The target was bacterioferritin from Bacillota.

Target sequence: MDDKFVSSLQSFYKLETFQVAFYKAQISTSTDEYYRKAFEKMVQIESGHADFFAQVLDKAQLEIPTFAGSLFQLAGGFVGEMVESTGPVNTCKLGVALENKAIEAYRAFITESKNKNYSVIRDTLMEYLLDEEFHTLWLREYMNNNPHH

Starting minibinder sequence: MKFNFARFLKAIEENHLRTLKKYSIDPESPGAKEVERLFREVAAAANAELARMRAEGSSEFAMYELAADVNRKMKRYLLRYLANQ

A model of the two together, with the target as the first chain:
């Protein structure tokens, strides 16, 4: 397993951990049942992504970057709380930017997955890519529904 | 209404078309036409279910979950198509 592949798995783990904490911050401050449940679902999905990358690293006896992951979790929580306090427009702008970074990373990784080692997880990565695209769509709708909040 | 189901269906379709283009798949190929046909079938079933949900007074989150289910089904179709290329 080459170093670039390992580095990519570790980067996905950190990114997904950041996203989990970012969305969790939106749950605790949402007073609307629909939005709270939608953010809870996004946390559930992104947590599953992070768990998958941790499992791949663990099964290959590779280092799971737990310390860096903890730092990314704290940063995601802090950024999520800060942007939430400025309202849905800023929350969604940053959320869409994070999802777009994830989408770009997944697309790049899937392109590389023509390699035999990458092809084992390719279907899962494509599933996760479509999850991120669905989240981006939802965040844009959330912003459009709450332009002044 | 906080959730726009029709817009979500359109965006799901657009994402799948964008994915076909990324992999240089001819949209007029038999496989691409089959994915489009399956999307129309899934979307029609979803719209029928949405009508029942509205008649029953189902929550807006239930409609979100219906759209997410359409997205998951379309992911399965796309993944199977690409796996067979």
């Amino acid at each position: 397993m080459d170093d670039k592949f390992v580095s990519s798995l570790q980067s996905f783990y950190k990114l997904e951990t950041f996203q989990v904490a970012f969305y969790k911050a939106q749950i605790s401050t949402s007073t609307d049942e629909y939005y709270r449940k939608a953010f809870e679902k996004m946390v559930q999905i992104e947590s599953g992504h992070a768990d998958f990358f941790a499992q791949v690293l663990d099964k290959a006896q590779l280092e799971i970057p737990t310390f860096a992951g903890s730092l990314f979790q704290l940063a995601g929580g802090f950024v999520g709380e800060m942007v939430e306090s400025t309202g849905p427009v800023n929350t969604c702008k940053l959320g869409v930017a994070l999802e777009n970074k994830a989408i770009e990373a997944y697309r790049a990784f899937i392109t590389e997955s023509k390699n035999k080692n990458y092809s084992v997880i390719r279907d899962t990565l494509m599933e996760y890519l479509l999850d991120e695209e669905f989240h981006t769509l939802w965040l844009r709708e959330y912003m459009n529904n709450n332009p002044h909040h | 209404m906080k959730f726009n189901f029709a817009r979500f269906l359109k965006a799901i379709e657009e994402n799948h078309l964008r994915t076909l283009k990324k992999y240089s798949i001819d949209p007029e190929s038999p496989g691409a036409k089959e994915v489009e046909r399956l999307f129309r079938e899934v979307a029609a079933a979803a719209n029928a279910e949405l009508a029942r949900m509205r008649a029953e007074g189902s929550s807006e989150f239930a409609m979100y979950e219906l759209a997410a289910d359409v997205n998951r089904k379309m992911k399965r179709y796309l993944l199977r198509y690409l796996a067979n290329q």

Every structure and every verdict on binding here came from a prediction, and none was measured.

The first round made two swaps in the binder, A11Y and Y64I. Basically, they pushed predicted binding sharply downward, so the starting design remained the parent sequence, the best so far and the basis for the next round. Binder A11, on helix 1, had only grazed target L137, while Y64, on helix 3, had rested against target Y34, K41, F134 and W138. The variant could not be placed reliably, so crowding at 11 and the missing ring at 64 were only possible explanations.

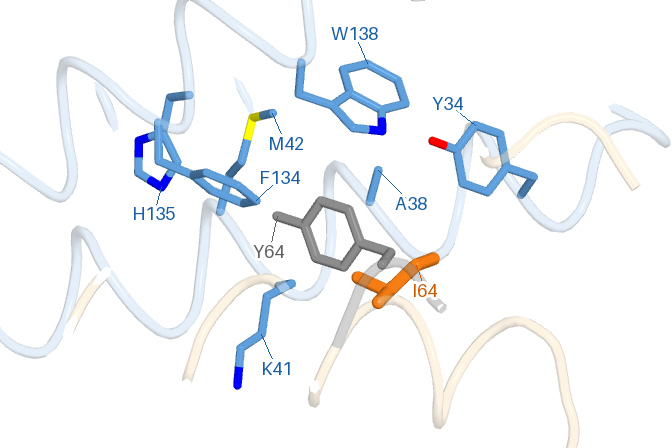
Binder swap Y64I near target Y34, K41, F134 and W138, with the old side chain gray, the new one orange and target residues blue. Throughout, dashed lines are the polar contacts of just the one model drawn; some don't hold up in repeat predictions, and the text doesn't count them.

In the E65L and L78K variant, the modelled interaction was greatly weakened. On binder helix 3, E65 had formed a salt bridge with target K41, and L78 had lacked a regular partner. Leucine could not keep that bridge, but without a trustworthy complex the cause stayed open.

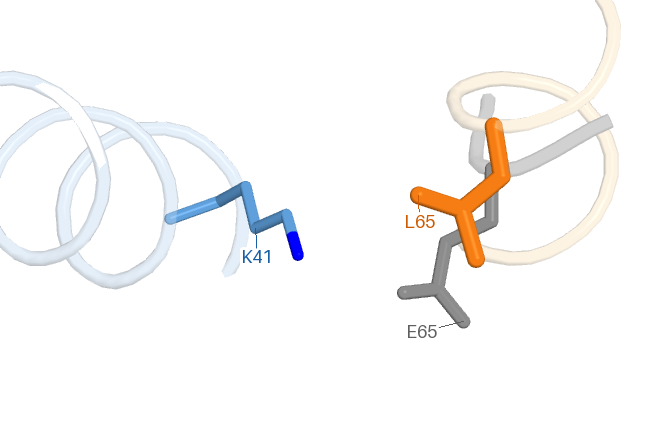
Binder swap E65L beside target K41.

Round three brought F8E and L82V, which appeared to compromise predicted binding severely. Binder F8, on helix 1, had nestled among target F134, L137, W138 and E141, and L82, on helix 3, had touched target M126. Again no dependable arrangement emerged. Plausibly, a carboxylate was ill suited to a greasy patch edged by another acid.

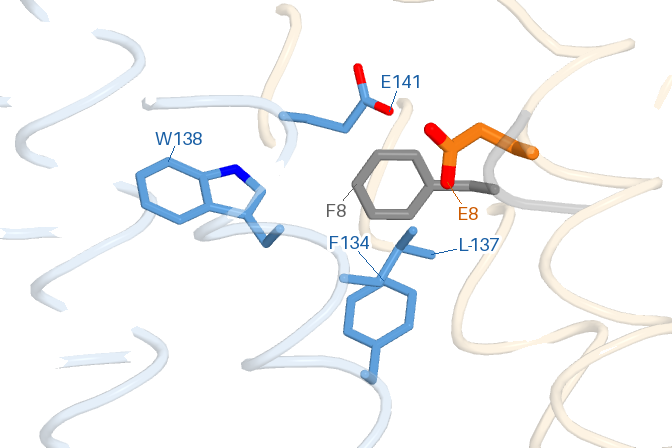
Binder swap F8E, with the variant overlaid on the earlier pose, among target F134, L137, W138 and E141.

Next came K22E and L38Q, and the computed effect was strongly favorable for binding. On binder helix 1, K22 had held a positive charge next to target R107. Glutamate kept the packing and turned that repulsion into a salt bridge, and binder R18 also paired with target E133. Position 38, on helix 2, made no lasting contact before or after, so the charge reversal was the likelier cause. Both swaps entered the parent sequence.

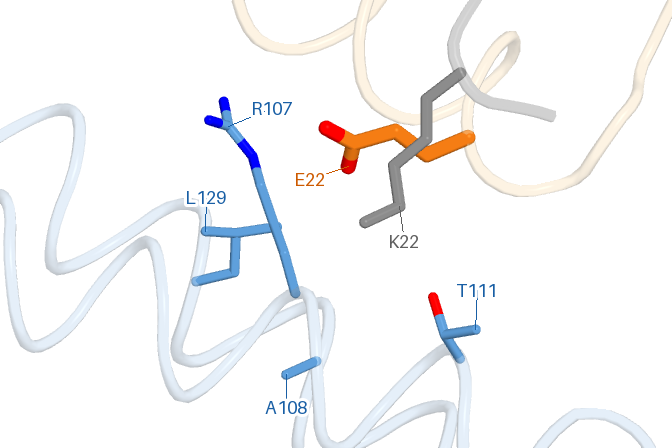
Binder swap K22E near target R107, A108, T111 and L129.

Relative to this new parent sequence, T19W with Y64W greatly weakened the predicted association. On helix 1, binder residue 19 traded target M126 for L129, L130 and a hydrogen bond to E133. Binder W64 kept the tyrosine's partners and added target A38. However, binder I12 and N15 lost their hold on target F134 and E133, suggesting that the bulkier rings disturbed the surrounding fit.

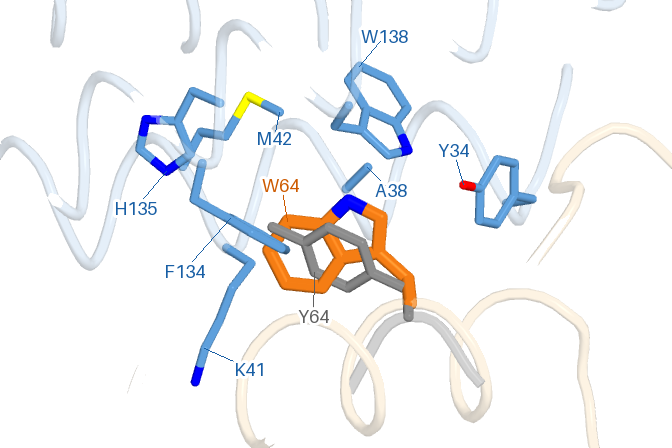
Binder swap Y64W among target Y34, A38, K41, F134 and W138.

For A11V with Y64V, the computed verdict was strongly destabilizing for binding. In the parent sequence, A11 lay against target L137 and Y64 against the target's aromatic cluster. The variant had no reliable placement. Valine, branched close to the backbone, may have suited these helices poorly, and it lacked tyrosine's reach.

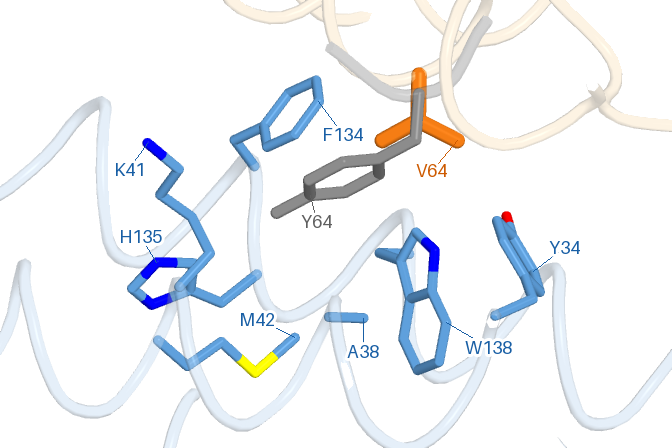
Binder swap Y64V near target Y34, K41, F134 and W138.

Round seven, T19N with K75R, basically drove predicted binding far down. Binder K75, on helix 3, had bridged to target E127 and D131. Arginine carried the same charge yet made neither bridge, touching only target L130, while binder N19 let go of target M126. Charge alone apparently did not guarantee the geometry for a salt bridge.

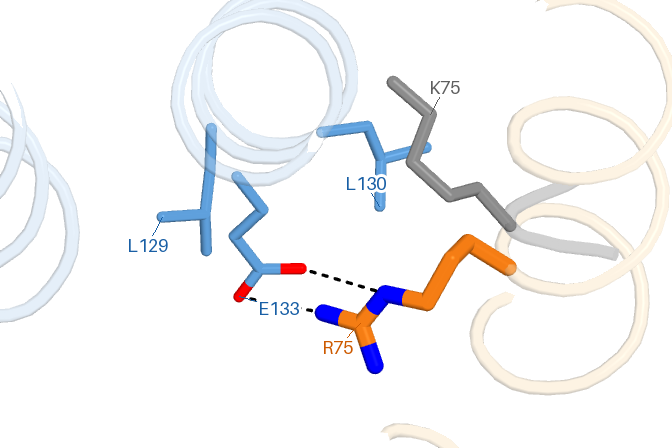
Binder swap K75R, with the old binder overlaid on the new pose, near target L129, L130 and E133.

In the F8Y and N15Y variant, the predicted interaction was weakened. Binder Y8 kept the phenylalanine's neighbors, and Y15, further along helix 1, added hydrogen bonds to target R107 and E133. But the binder shifted, and its A11, I12 and H16 came away from target L137, F134 and L130. The polar gains perhaps failed to repay that hydrophobic packing.

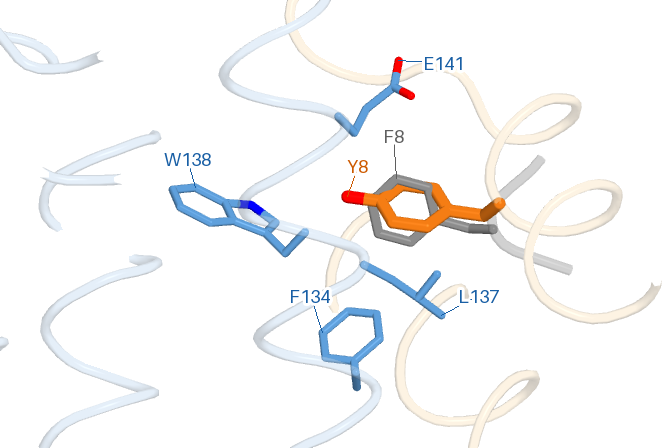
Binder swap F8Y among target F134, L137, W138 and E141.

According to the modelling, E22Q with N71D appeared to compromise binding. Binder Q22 still hydrogen-bonded to target R107, but the salt bridge was gone. On helix 3, D71 leaned on target F134 just as asparagine had. This fitted a preference for negative charge at 22, without isolating it.

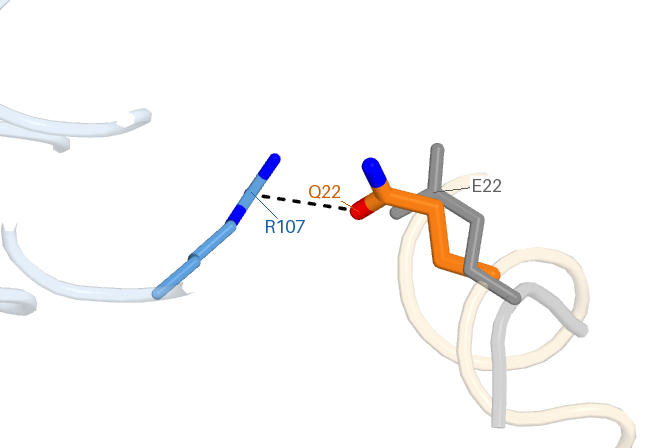
Binder swap E22Q, with the old binder overlaid on the new pose, beside target R107.

Round ten combined H16W and A83H, with an unfavorable effect on predicted binding. On helix 3, binder H83 turned a glancing contact with target D123 into a hydrogen bond. On helix 1, W16 lost the histidine's packing against target L130, perhaps because tryptophan was too large to settle there.

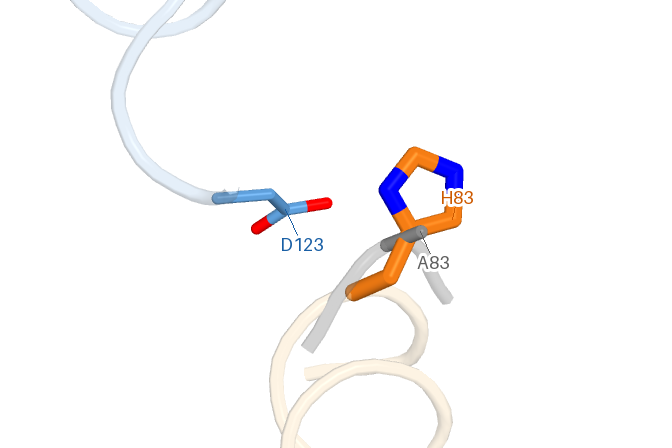
Binder swap A83H beside target D123.

Relative to the parent sequence, R18L with Y64S weakened the modelled association by a wide margin. Leucine on helix 1 removed a positive charge near target R107, but also the salt bridge to target E133. Binder S64 reached only target Y34, giving up K41, F134 and W138. Either loss could have mattered.

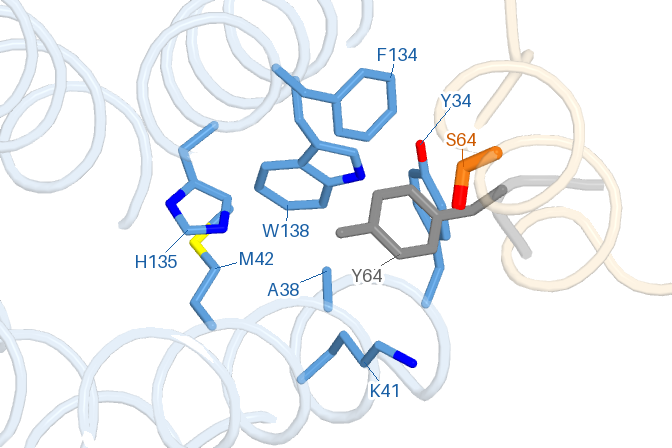
Binder swap Y64S near target Y34, K41, F134 and W138.

For R18W with L82E, the predicted verdict was heavily destabilizing. Binder W18 exchanged its salt bridge for packing against target R107, I110 and L129. Binder E82 did the reverse, leaving target M126 for a bridge to R122. Meanwhile binder I12 and H16 lost target F134 and L130, so the new contacts seemed to come at the expense of central ones.

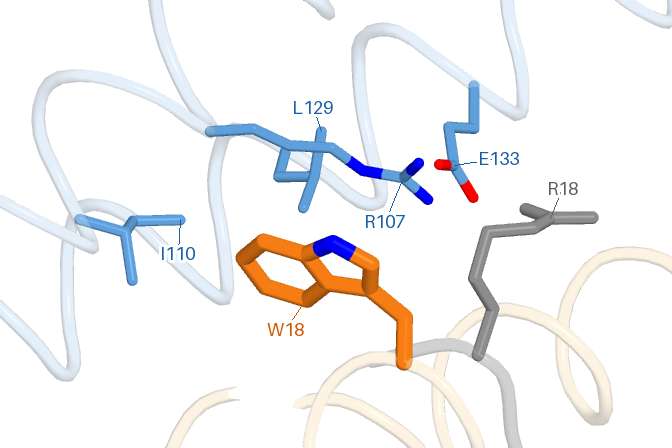
Binder swap R18W near target R107, I110, L129 and E133.

Then came R18Q and Y23W, which basically pushed computed binding downward. Binder Y23, on helix 1, had lain against target I110, R122 and M126 and hydrogen-bonded to R122. Neither new side chain held any persistent contact, so the loss of that network and of R18's salt bridge offered a likely explanation.

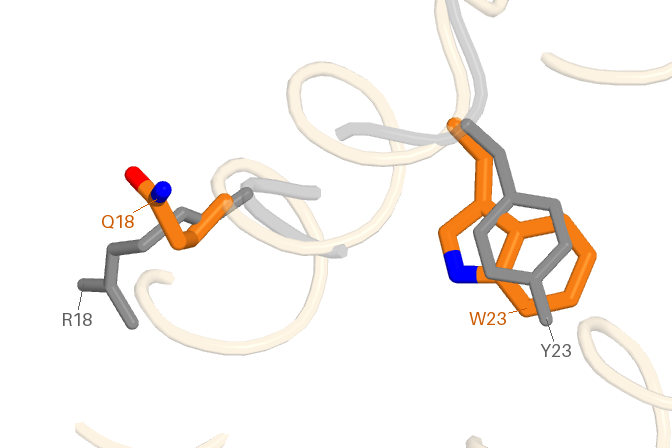
Binder swaps Y23W and R18Q, with the old binder overlaid on the new pose and no target residue near enough to draw.

In the T19S and R76S variant, the predicted interaction was essentially preserved. Binder S19 still touched target M126, and position 76, on helix 3, had no consistent partner either way. Threonine's methyl group therefore looked dispensable, but with no clear gain, neither swap was kept.

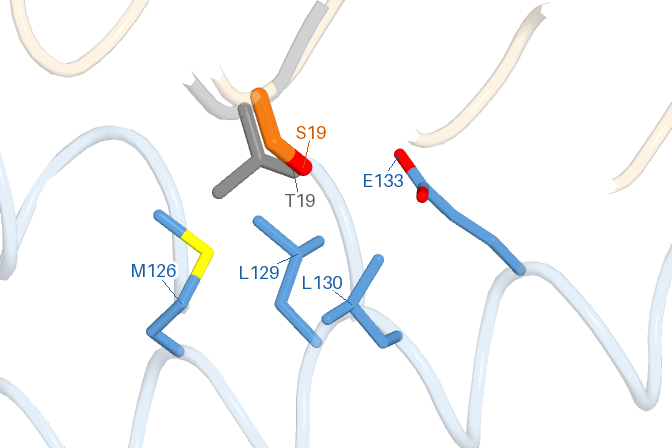
Binder swap T19S near target M126, L129, L130 and E133.

By the calculations, E22K with Y64S appeared to compromise binding badly. Binder K22 once more faced the positive target R107, S64 retained only target Y34, and the binder moved on the surface. Repulsion and lost aromatic packing probably both contributed.

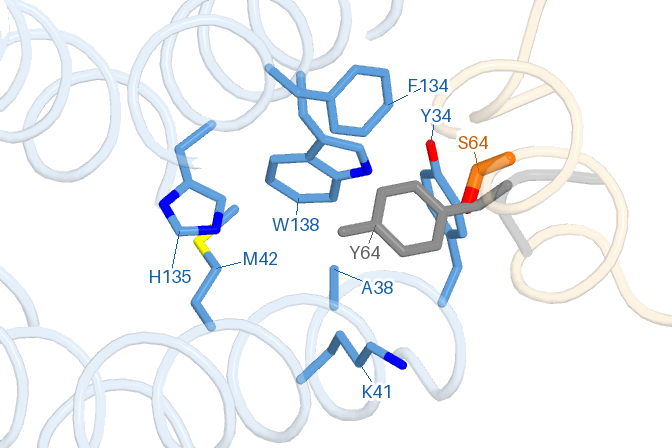
Binder swap Y64S among target Y34, K41, F134 and W138.

Round sixteen paired H16Y with N71D, and the effect on predicted binding was favorable. Binder Y16 stayed on target L130, and D71 stayed on target F134, although close to the like charge of D131. Elsewhere, the binder's loop residue F3 gained target W138, E141 and Y142, while binder R18 lost both its bridge to target E133 and its proximity to R107. Since N71D had also featured in a loss, tyrosine was the tempting explanation, but the local contacts did not settle it. Both swaps joined the parent sequence.

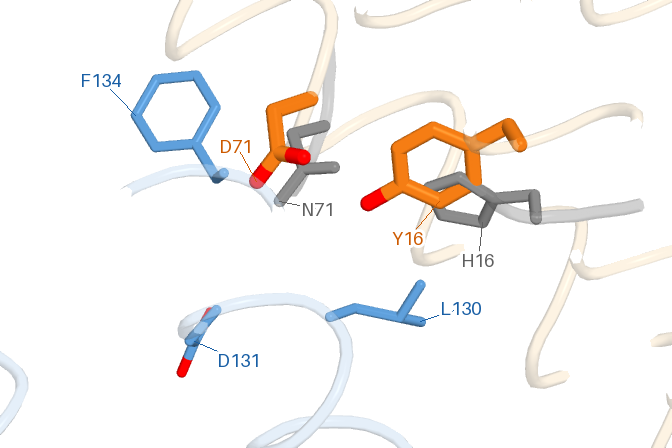
Binder swaps N71D and H16Y near target L130, D131 and F134.

Relative to that parent sequence, K2L with N15W sharply weakened the predicted association. In the binder's opening loop, residue 2 went from a faint contact to a backbone hydrogen bond with target N145. Binder N15 had fitted against target E133 and L137, whereas W15 merely brushed target R107 and E133. The binder shifted, possibly because the large ring did not fit.

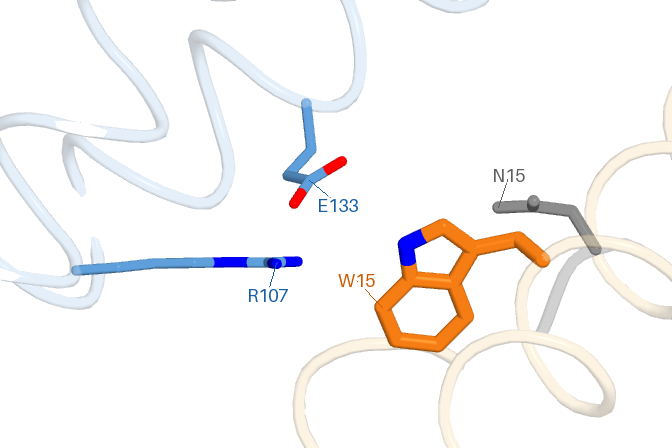
Binder swap N15W, with the old binder overlaid on the new pose, near target R107 and E133.

For N4K with A11T, the computed verdict was destabilizing for binding. In the loop, binder K4 hydrogen-bonded to target N145, which N4 had scarcely reached, and T11 stayed against target L137. Yet binder F3 lost target W138, E141 and Y142, which may have outweighed the polar gains.

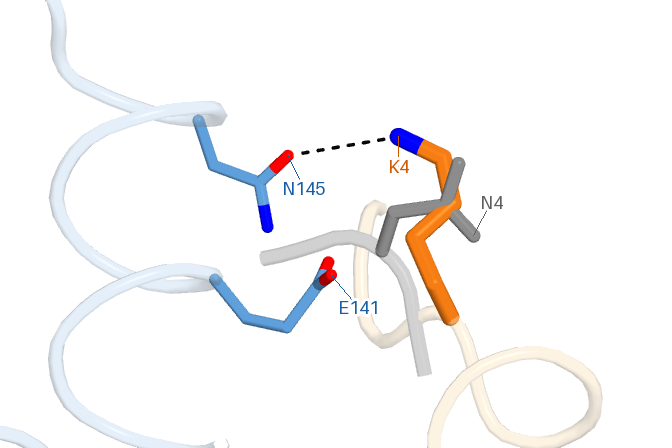
Binder swap N4K beside target E141 and N145.

The best design overall was thus the one from round sixteen. It carried H16Y, K22E, L38Q and N71D, had a confidently modelled interface, and was predicted to bind far better than the start.

Final sequence: MKFNFARFLKAIEENYLRTLKEYSIDPESPGAKEVERQFREVAAAANAELARMRAEGSSEFAMYELAADVDRKMKRYLLRYLANQ

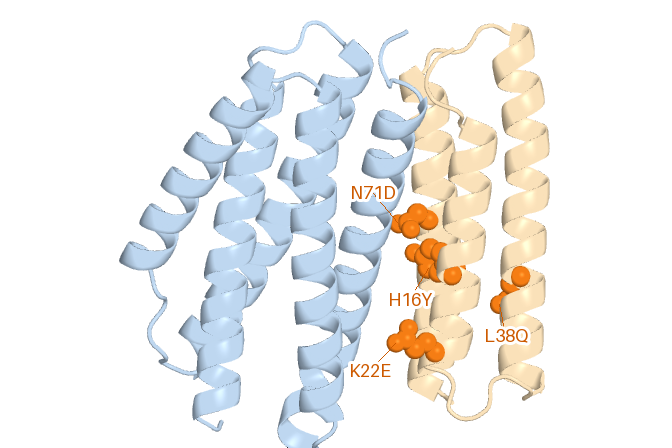
The whole final complex, with the target pale blue, the binder pale orange and the side chains changed from the start as orange spheres.

So what did this target want? Because swaps always came in pairs, each preference was an inference. The predictions favored an aromatic core, with binder F8 and Y64 on target F134 and W138, supported by binder F3. Every variant that replaced F8 or Y64 fared worse, even with another ring. They also favored hydrophobic cover for target L130 and M126, supplied by binder Y16, Y23, L78, L79 and L82.

Around that packing, the predictions favored complementary charges, with glutamate at binder position 22 facing target R107 and lysine at 75 facing target E127 and D131. Along binder helix 1, they favored modest side chains: alanine at 11, asparagine at 15, and threonine or serine at 19.

They argued against a positive charge at 22, acids at 8 or 82, and tryptophan at 15, 16, 18, 19, 23 or 64. Above all, they favored preserving the central packing, since new hydrogen bonds and salt bridges repeatedly failed to make up for its loss.